# A nanobody against a bacterial nucleotidyl transferase domain

A glutamate on a helix sits at the centre of this site, where a nanobody meets a bacterial protein containing a polymerase nucleotidyl transferase domain. All structures and binding outcomes here are computed, and none comes from an experiment.

The target: MNKKVEIKQIAELIKEKLLINSIFLFGSYAYGNPDSDSDIDLCVVTNDEKRKLDIIREIRKLVMPFIKEPLDLLVYKVDEFNSRAAIKSTLEYKIKNEGILL

The starting nanobody: QVQLQESGGGLVQPGGSLRLSCAASGDGFDKYTYGWYRQAPGHQRELVAVKLISGISLYTESVKGRFTISRDNARKMVYLQMNSLKPEDTAVYYCNADRLPLTPSQAYPYNYWGQGTQVTVSS

This is the structural model for those sequences.
Amino acid sequence: MNKKVEIKQIAELIKEKLLINSIFLFGSYAYGNPDSDSDIDLCVVTNDEKRKLDIIREIRKLVMPFIKEPLDLLVYKVDEFNSRAAIKSTLEYKIKNEGILL
Amino acid sequence: QVQLQESGGGLVQPGGSLRLSCAASGDGFDKYTYGWYRQAPGHQRELVAVKLISGISLYTESVKGRFTISRDNARKMVYLQMNSLKPEDTAVYYCNADRLPLTPSQAYPYNYWGQGTQVTVSS
């Protein structure tokens, strides 16, 4: 199975089980040449009122049974992400403009 | 509210097949994500397969290619077809229905479980 297709399906799982506004793929699977040691890099943007750490734990519990790769996970509240992504020098700007929206 | 009842478990030889059924009653059958979980003695309950509202099916590595989850909206049934069964598949299998609250402020998720059906794979 194509890894990007698999990652898109994982994103759908996350969106169906959690309150999620958007998920971006970034890092080597989005822009680079991934290898067997590469992390899956996901940026999750959410309006959920829970603490970011709790949301991270929930996403990991949900996803880790379905993947073999390490998961590098960034979680933002919507306002936080939008504020950062408006500034061209930020990682969030790069994710929003060059990442893969899932 | 959704009520779930599993059936179809039993004793089977290695390499055999079983089909588990999960009958759902209540409102909104098509609004839920369905999953099959299993629990072996001395182990934590683990997810095996999930059928998303979108129609995507996902499987853990230990069952991928051997198990198939399906959903029949007309009959309000969820199935797990289990082929090429191994002793390691021995467990109580549980059906799960889950969906998000309609708004972030709702107090509890819609998450329902059946009572389980035993699958034993032994020579």
């Amino acid at each position: 199975m194509n890894k990007k297709v698999e990652i898109k399906q994982i994103a759908e799982l996350i969106k169906e089980k959690l309150l999620i506004n958007s998920i971006f793929l970034f890092g080597s699977y989005a822009y680079g040449n991934p290898d067997s040691d590469s992390d899956i890099d996901l940026c999750v943007v959410t309006n959920d009122e829970k603490r970011k750490l709790d949301i991270i734990r929930e996403i990991r519990k949900l996803v880790m049974p379905f993947i073999k790769e390490p998961l590098d996970l960034l979680v933002y509240k919507v306002d936080e992400f939008n504020s950062r992504a408006a500034i061209k020098s930020t990682l969030e700007y790069k994710i929003k403009n060059e990442g893969i929206l899932l | 509210q959704v009520q779930l009842q599993e059936s179809g478990g039993g004793l089977v030889q290695p390499g055999g097949s079983l089909r588990l059924s999960c009958a759902a009653s209540g409102d909104g059958f098509d609004k839920y994500t369905y999953g099959w979980y299993r629990q072996a003695p001395g182990h934590q309950r683990e997810l095996v397969a999930v059928k998303l509202i979108s129609g995507i099916s996902l499987y853990t590595e230990s069952v991928k290619g051997r198990f198939t989850i399906s959903r029949d909206n007309a009959r309000k049934m969820v199935y797990l077809q289990m082929n090429s069964l191994k002793p390691e598949d021995t467990a109580v299998y549980y059906c799960n229905a889950d969906r998000l609250p309609l708004t972030p402020s709702q107090a509890y998720p819609y998450n329902y479980w059946g009572q389980g059906t035993q699958v034993t794979v032994s020579s």

Numbering is sequential along each chain, with no antibody scheme. That glutamate, the target's Glu16, hydrogen bonds to the nanobody's CDR1 and CDR2 loops. CDR2 also covers the target's Leu13 and Phe66, while CDR3 reaches Lys17 and Leu19. Every edit is to the nanobody, and each variant is built on and compared with the current lead, the best design so far.

## The helix face and its edges

What do L58M in CDR2 and D98E in CDR3 do together? They are predicted to strengthen binding, and both carry forward. Met58 keeps leucine's contacts with the target's Leu13 and Phe66 and extends to Gln9 and Ile10. Glu98 keeps the salt bridge to the target's Lys17 and adds packing against it. Either longer side chain could be responsible.

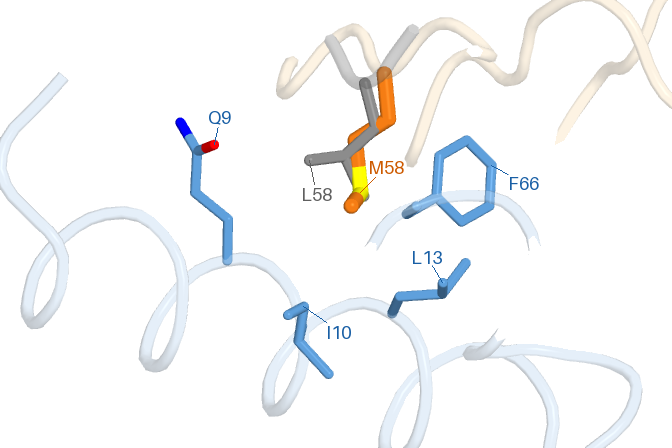
L58M beside the target's Gln9, Ile10, Leu13 and Phe66, with the old side chain gray, the new one orange and target residues blue. Only one of the repeated predictions is pictured each time, with dashes for its possible hydrogen bonds; a bond that most other predictions lack is treated as absent in the text.

How does L52Y fare in CDR2? Computed binding falls sharply. Leu52 lies against the target's Glu12, Leu13 and Glu16, whereas the tyrosine variant cannot be placed reliably. The ring may be too bulky for this spot.

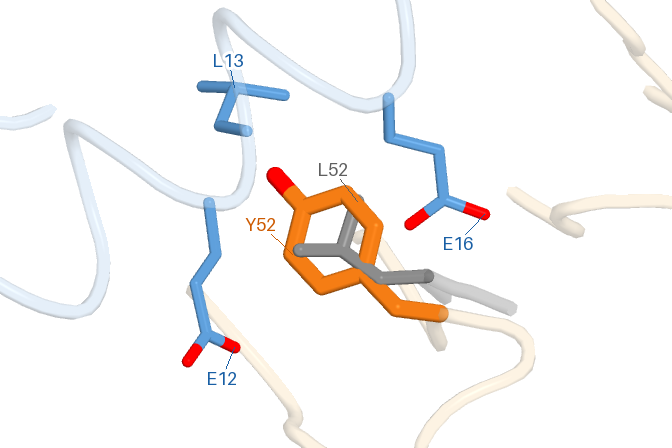
L52Y with the target's Glu12, Leu13 and Glu16.

What about I53A in CDR2 with A107V in CDR3? The pair is predicted to weaken binding. Ala53 keeps the backbone hydrogen bond to the target's Glu16 but loses isoleucine's packing there. Val107 gives up alanine's backbone hydrogen bond to the target's Lys50. Either loss could matter.

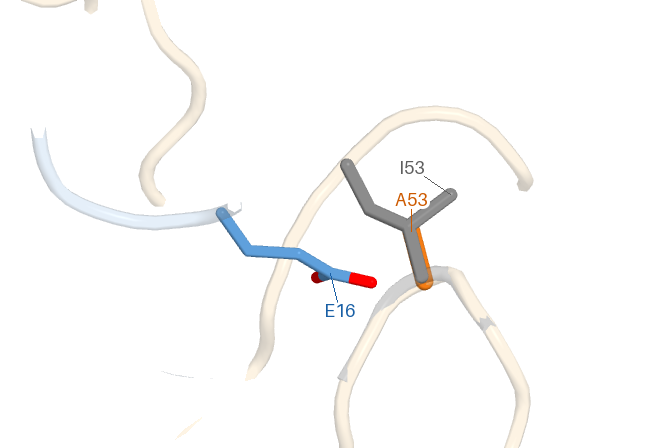
I53A next to the target's Glu16.

## Around Lys17 and Phe66

What happens with L100Y and P101N in CDR3? Computed binding goes down. Leu100 touches the target's Glu16, Lys17 and Leu18, but tyrosine reaches only Lys17. Asn101 loses proline's contact with the target's Leu19. Reduced packing is a plausible cause, though the two edits cannot be separated.

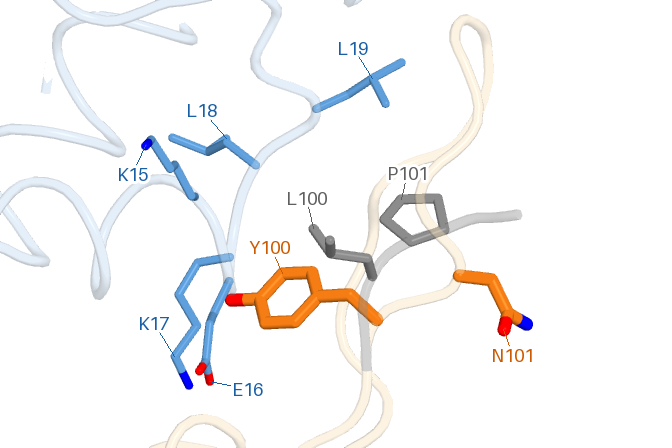
L100Y and P101N along the target's Lys15 through Leu19.

What does the reversal E98D do alone? It is predicted to weaken binding. Aspartate retains the salt bridge to the target's Lys17 but no longer packs against it, and the nanobody's Ser54 loses its side-chain hydrogen bond to Glu16. In this design, glutamate's extra carbon seems useful.

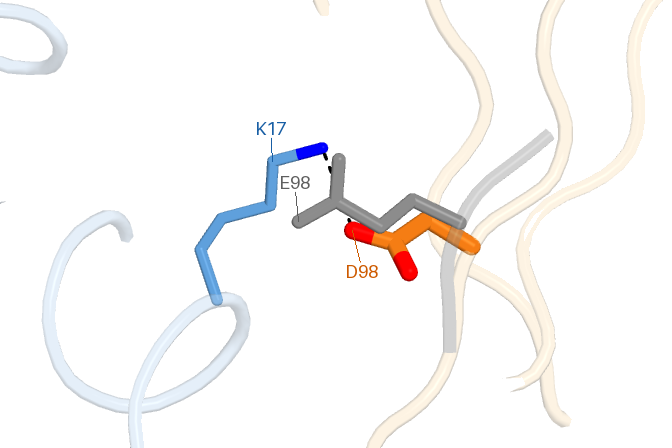
E98D facing the target's Lys17.

How does M58F compare? Computed binding is about the same, so methionine stays. Both side chains touch the target's Gln9, Ile10, Leu13 and Phe66, which suggests that this largely hydrophobic patch accepts a ring as readily as a flexible chain.

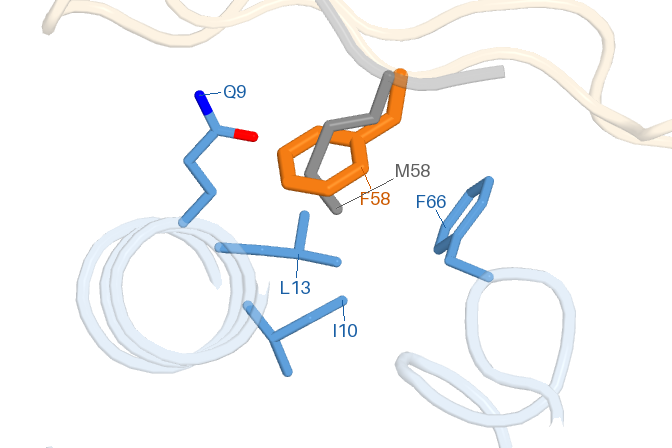
M58F among the target's Gln9, Ile10, Leu13 and Phe66.

## Glu16 and the neighbouring surface

What does T33I bring to CDR1? Computed binding goes up, and this variant becomes the current lead. Thr33 packs only against the target's Glu16, while isoleucine also reaches Lys17. Charged residues have carbon-rich stems, which a nonpolar neighbour can cover. Farther away, the nanobody's framework residue Glu61 regains a salt bridge to the target's Lys68.

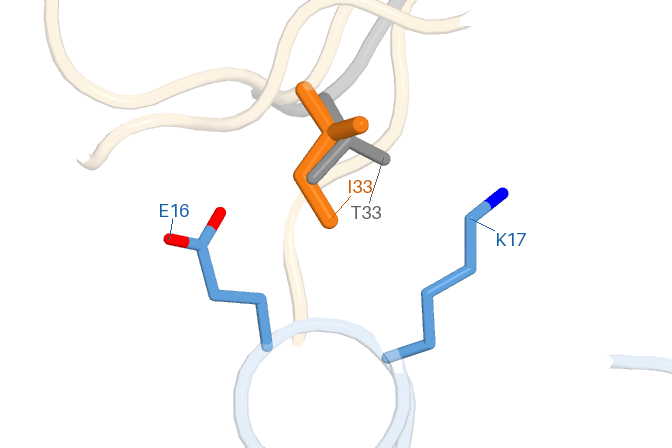
T33I beside the target's Glu16 and Lys17.

And I53N? This edit is predicted to weaken binding. The backbone hydrogen bond to the target's Glu16 survives, but isoleucine's packing disappears. The polar amide apparently offers no substitute.

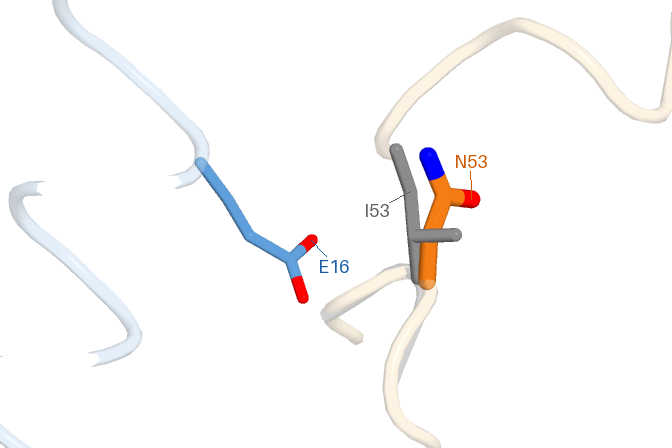
I53N with the target's Glu16.

What is the effect of M58A? Computed binding drops steeply. Alanine touches only the target's Phe66, losing Gln9, Ile10 and Leu13, so the patch probably needs a larger side chain. The nanobody's Glu61 also ends up near the target's Glu6, where like charges may repel.

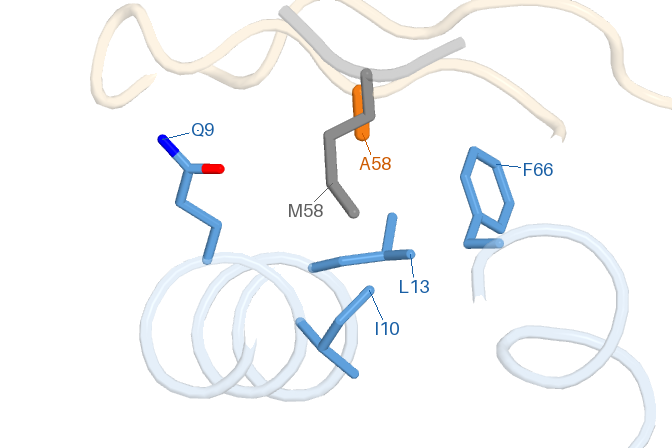
M58A with the target's Gln9, Ile10, Leu13 and Phe66.

How do L52F and L100Y fare as a pair? They are predicted to weaken binding greatly. No dependable binding arrangement emerges to replace the leucines' contacts along the target's Glu12 to Leu18 stretch. The result echoes L52Y and fits crowding at position 52, but Tyr100 may contribute.

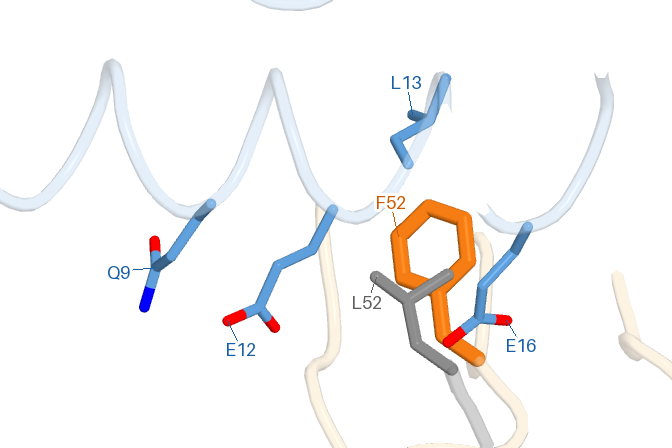
L52F near the target's Gln9, Glu12, Leu13 and Glu16.

What does S54N change in CDR2? Computed binding declines. Ser54 hydrogen bonds to the target's Glu16 through both backbone and side chain, and rests against Glu12. Asparagine keeps the backbone bond but turns its side-chain bond to Glu12 and loses the packing. The short hydroxyl seems better placed.

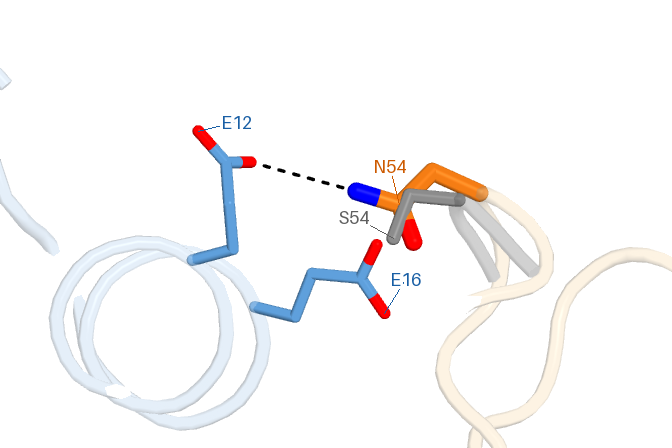
S54N with the target's Glu12 and Glu16.

## CDR3 and its partners across the interface

What comes of L100A with P101F? Predicted binding is essentially unchanged, and neither edit is kept. Ala100 only grazes the target's Lys17, shedding most of leucine's packing, and Phe101 loses proline's faint contact with Leu19. The nanobody's Leu102 and Pro104 now meet Leu19, which may compensate.

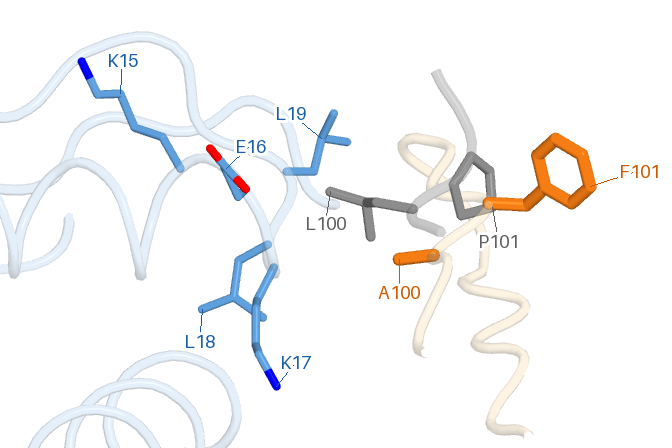
L100A and P101F beside the target's Lys15 through Leu19.

What if M58L, E98D and P101V come together? Computed binding holds about level, so the current lead stands. Leu58 loses the target's Gln9 and Ile10, while Asp98 this time keeps both packing and salt bridge with Lys17. Val101 makes no lasting contact, but the nanobody's Leu102 reaches Leu19, and its Ser105 and Gln106 hydrogen bond to the target's Glu49. Gains and losses may cancel.

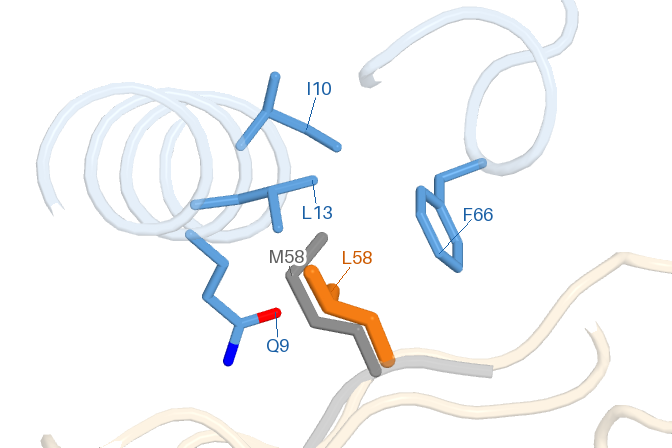
M58L with the target's Gln9, Ile10, Leu13 and Phe66.

What about E98D and P101V with L102V? This combination is predicted to strengthen binding and becomes the current lead. Asp98 holds the target's Lys17 as glutamate did, and Val101 again has no stable partner. Val102 packs against Leu19, which Leu102 in the previous lead did not. The nanobody's Ser105 and Gln106 bond to Glu49, this time with Met58 still in place. Removing proline may let the loop settle differently, but no edit is isolated.

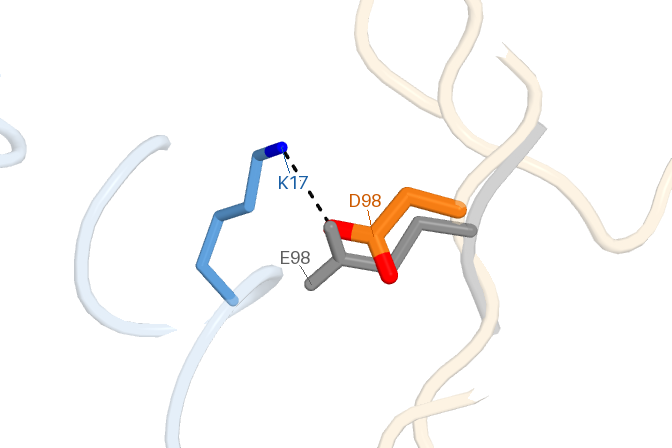
E98D opposite the target's Lys17.

How do I53A, M58L and S105T combine? Computed binding goes down. Thr105 keeps serine's backbone bond to the target's Glu49 and adds a side-chain bond and packing. However, Ala53 stops packing against Glu16, and Leu58 loses Gln9 and Ile10. Those losses plausibly outweigh the additions.

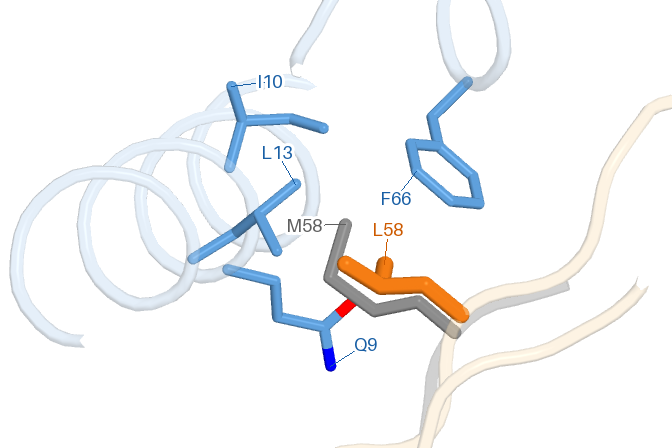
M58L against the target's Gln9, Ile10, Leu13 and Phe66.

What does I53V do by itself? It is predicted to weaken binding. Valine preserves both the backbone bond and the packing with the target's Glu16, so local contacts do not explain the result. In CDR3, Ser105 loses its bond to Glu49 and Gln106 its packing there, perhaps through a shift in the overall fit.

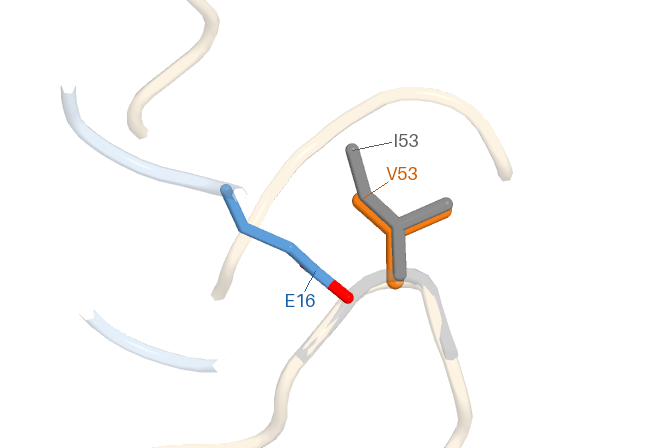
I53V beside the target's Glu16.

How does S105R fare? Computed binding stays about the same, and serine remains. Both residues bond backbone to backbone with the target's Glu49. Arginine forms no salt bridge, which may be why its charge adds nothing.

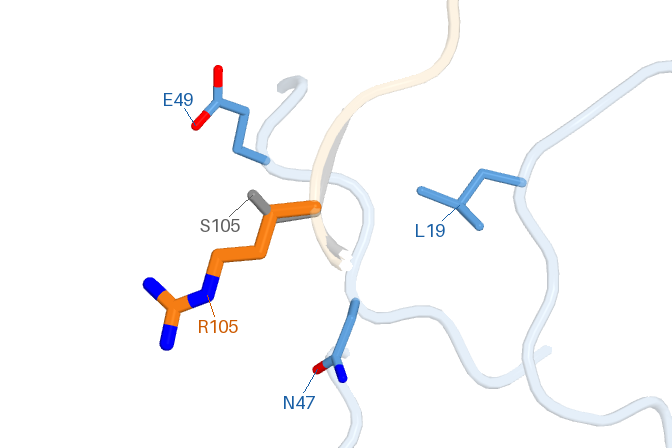
S105R near the target's Leu19, Asn47 and Glu49.

## The whole interface

The best design carries T33I, L58M, P101V and L102V, with position 98 back at its original aspartate. It is modelled with confidence and predicted to bind far more strongly than the starting nanobody.

Its sequence: QVQLQESGGGLVQPGGSLRLSCAASGDGFDKYIYGWYRQAPGHQRELVAVKLISGISMYTESVKGRFTISRDNARKMVYLQMNSLKPEDTAVYYCNADRLVVTPSQAYPYNYWGQGTQVTVSS

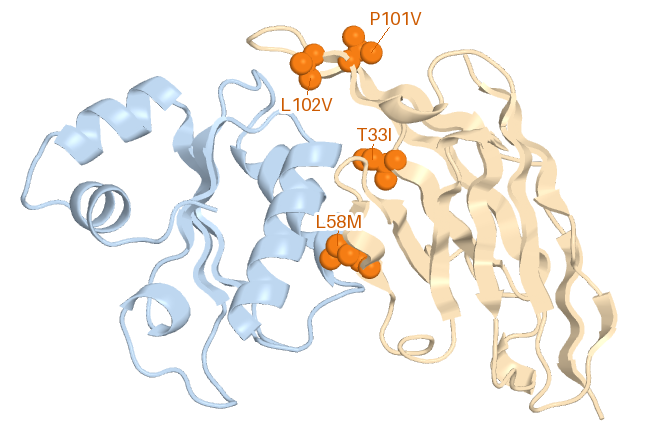
The final complex, with the target pale blue, the nanobody pale orange and side chains that differ from the start as orange spheres.

The predictions favor surrounding the target's Glu16 with nonpolar packing and well-placed hydrogen bonds: isoleucine at nanobody positions 33 and 53, leucine at 52 and serine at 54. The target's patch of Gln9, Ile10, Leu13 and Phe66 suits a large hydrophobic residue at 58, either methionine or phenylalanine.

In CDR3, they favor an acid at 98 facing the target's Lys17, with the preferred length depending on the surrounding design. The best loop also places Val102 against the target's Leu19 and Ser105 and Gln106 against Glu49, although their separate contributions are uncertain.

Above all, the predictions argue against an aromatic ring at 52 or alanine at 58. They also discourage smaller or polar replacements at 53, asparagine at 54 and, less certainly, tyrosine at 100.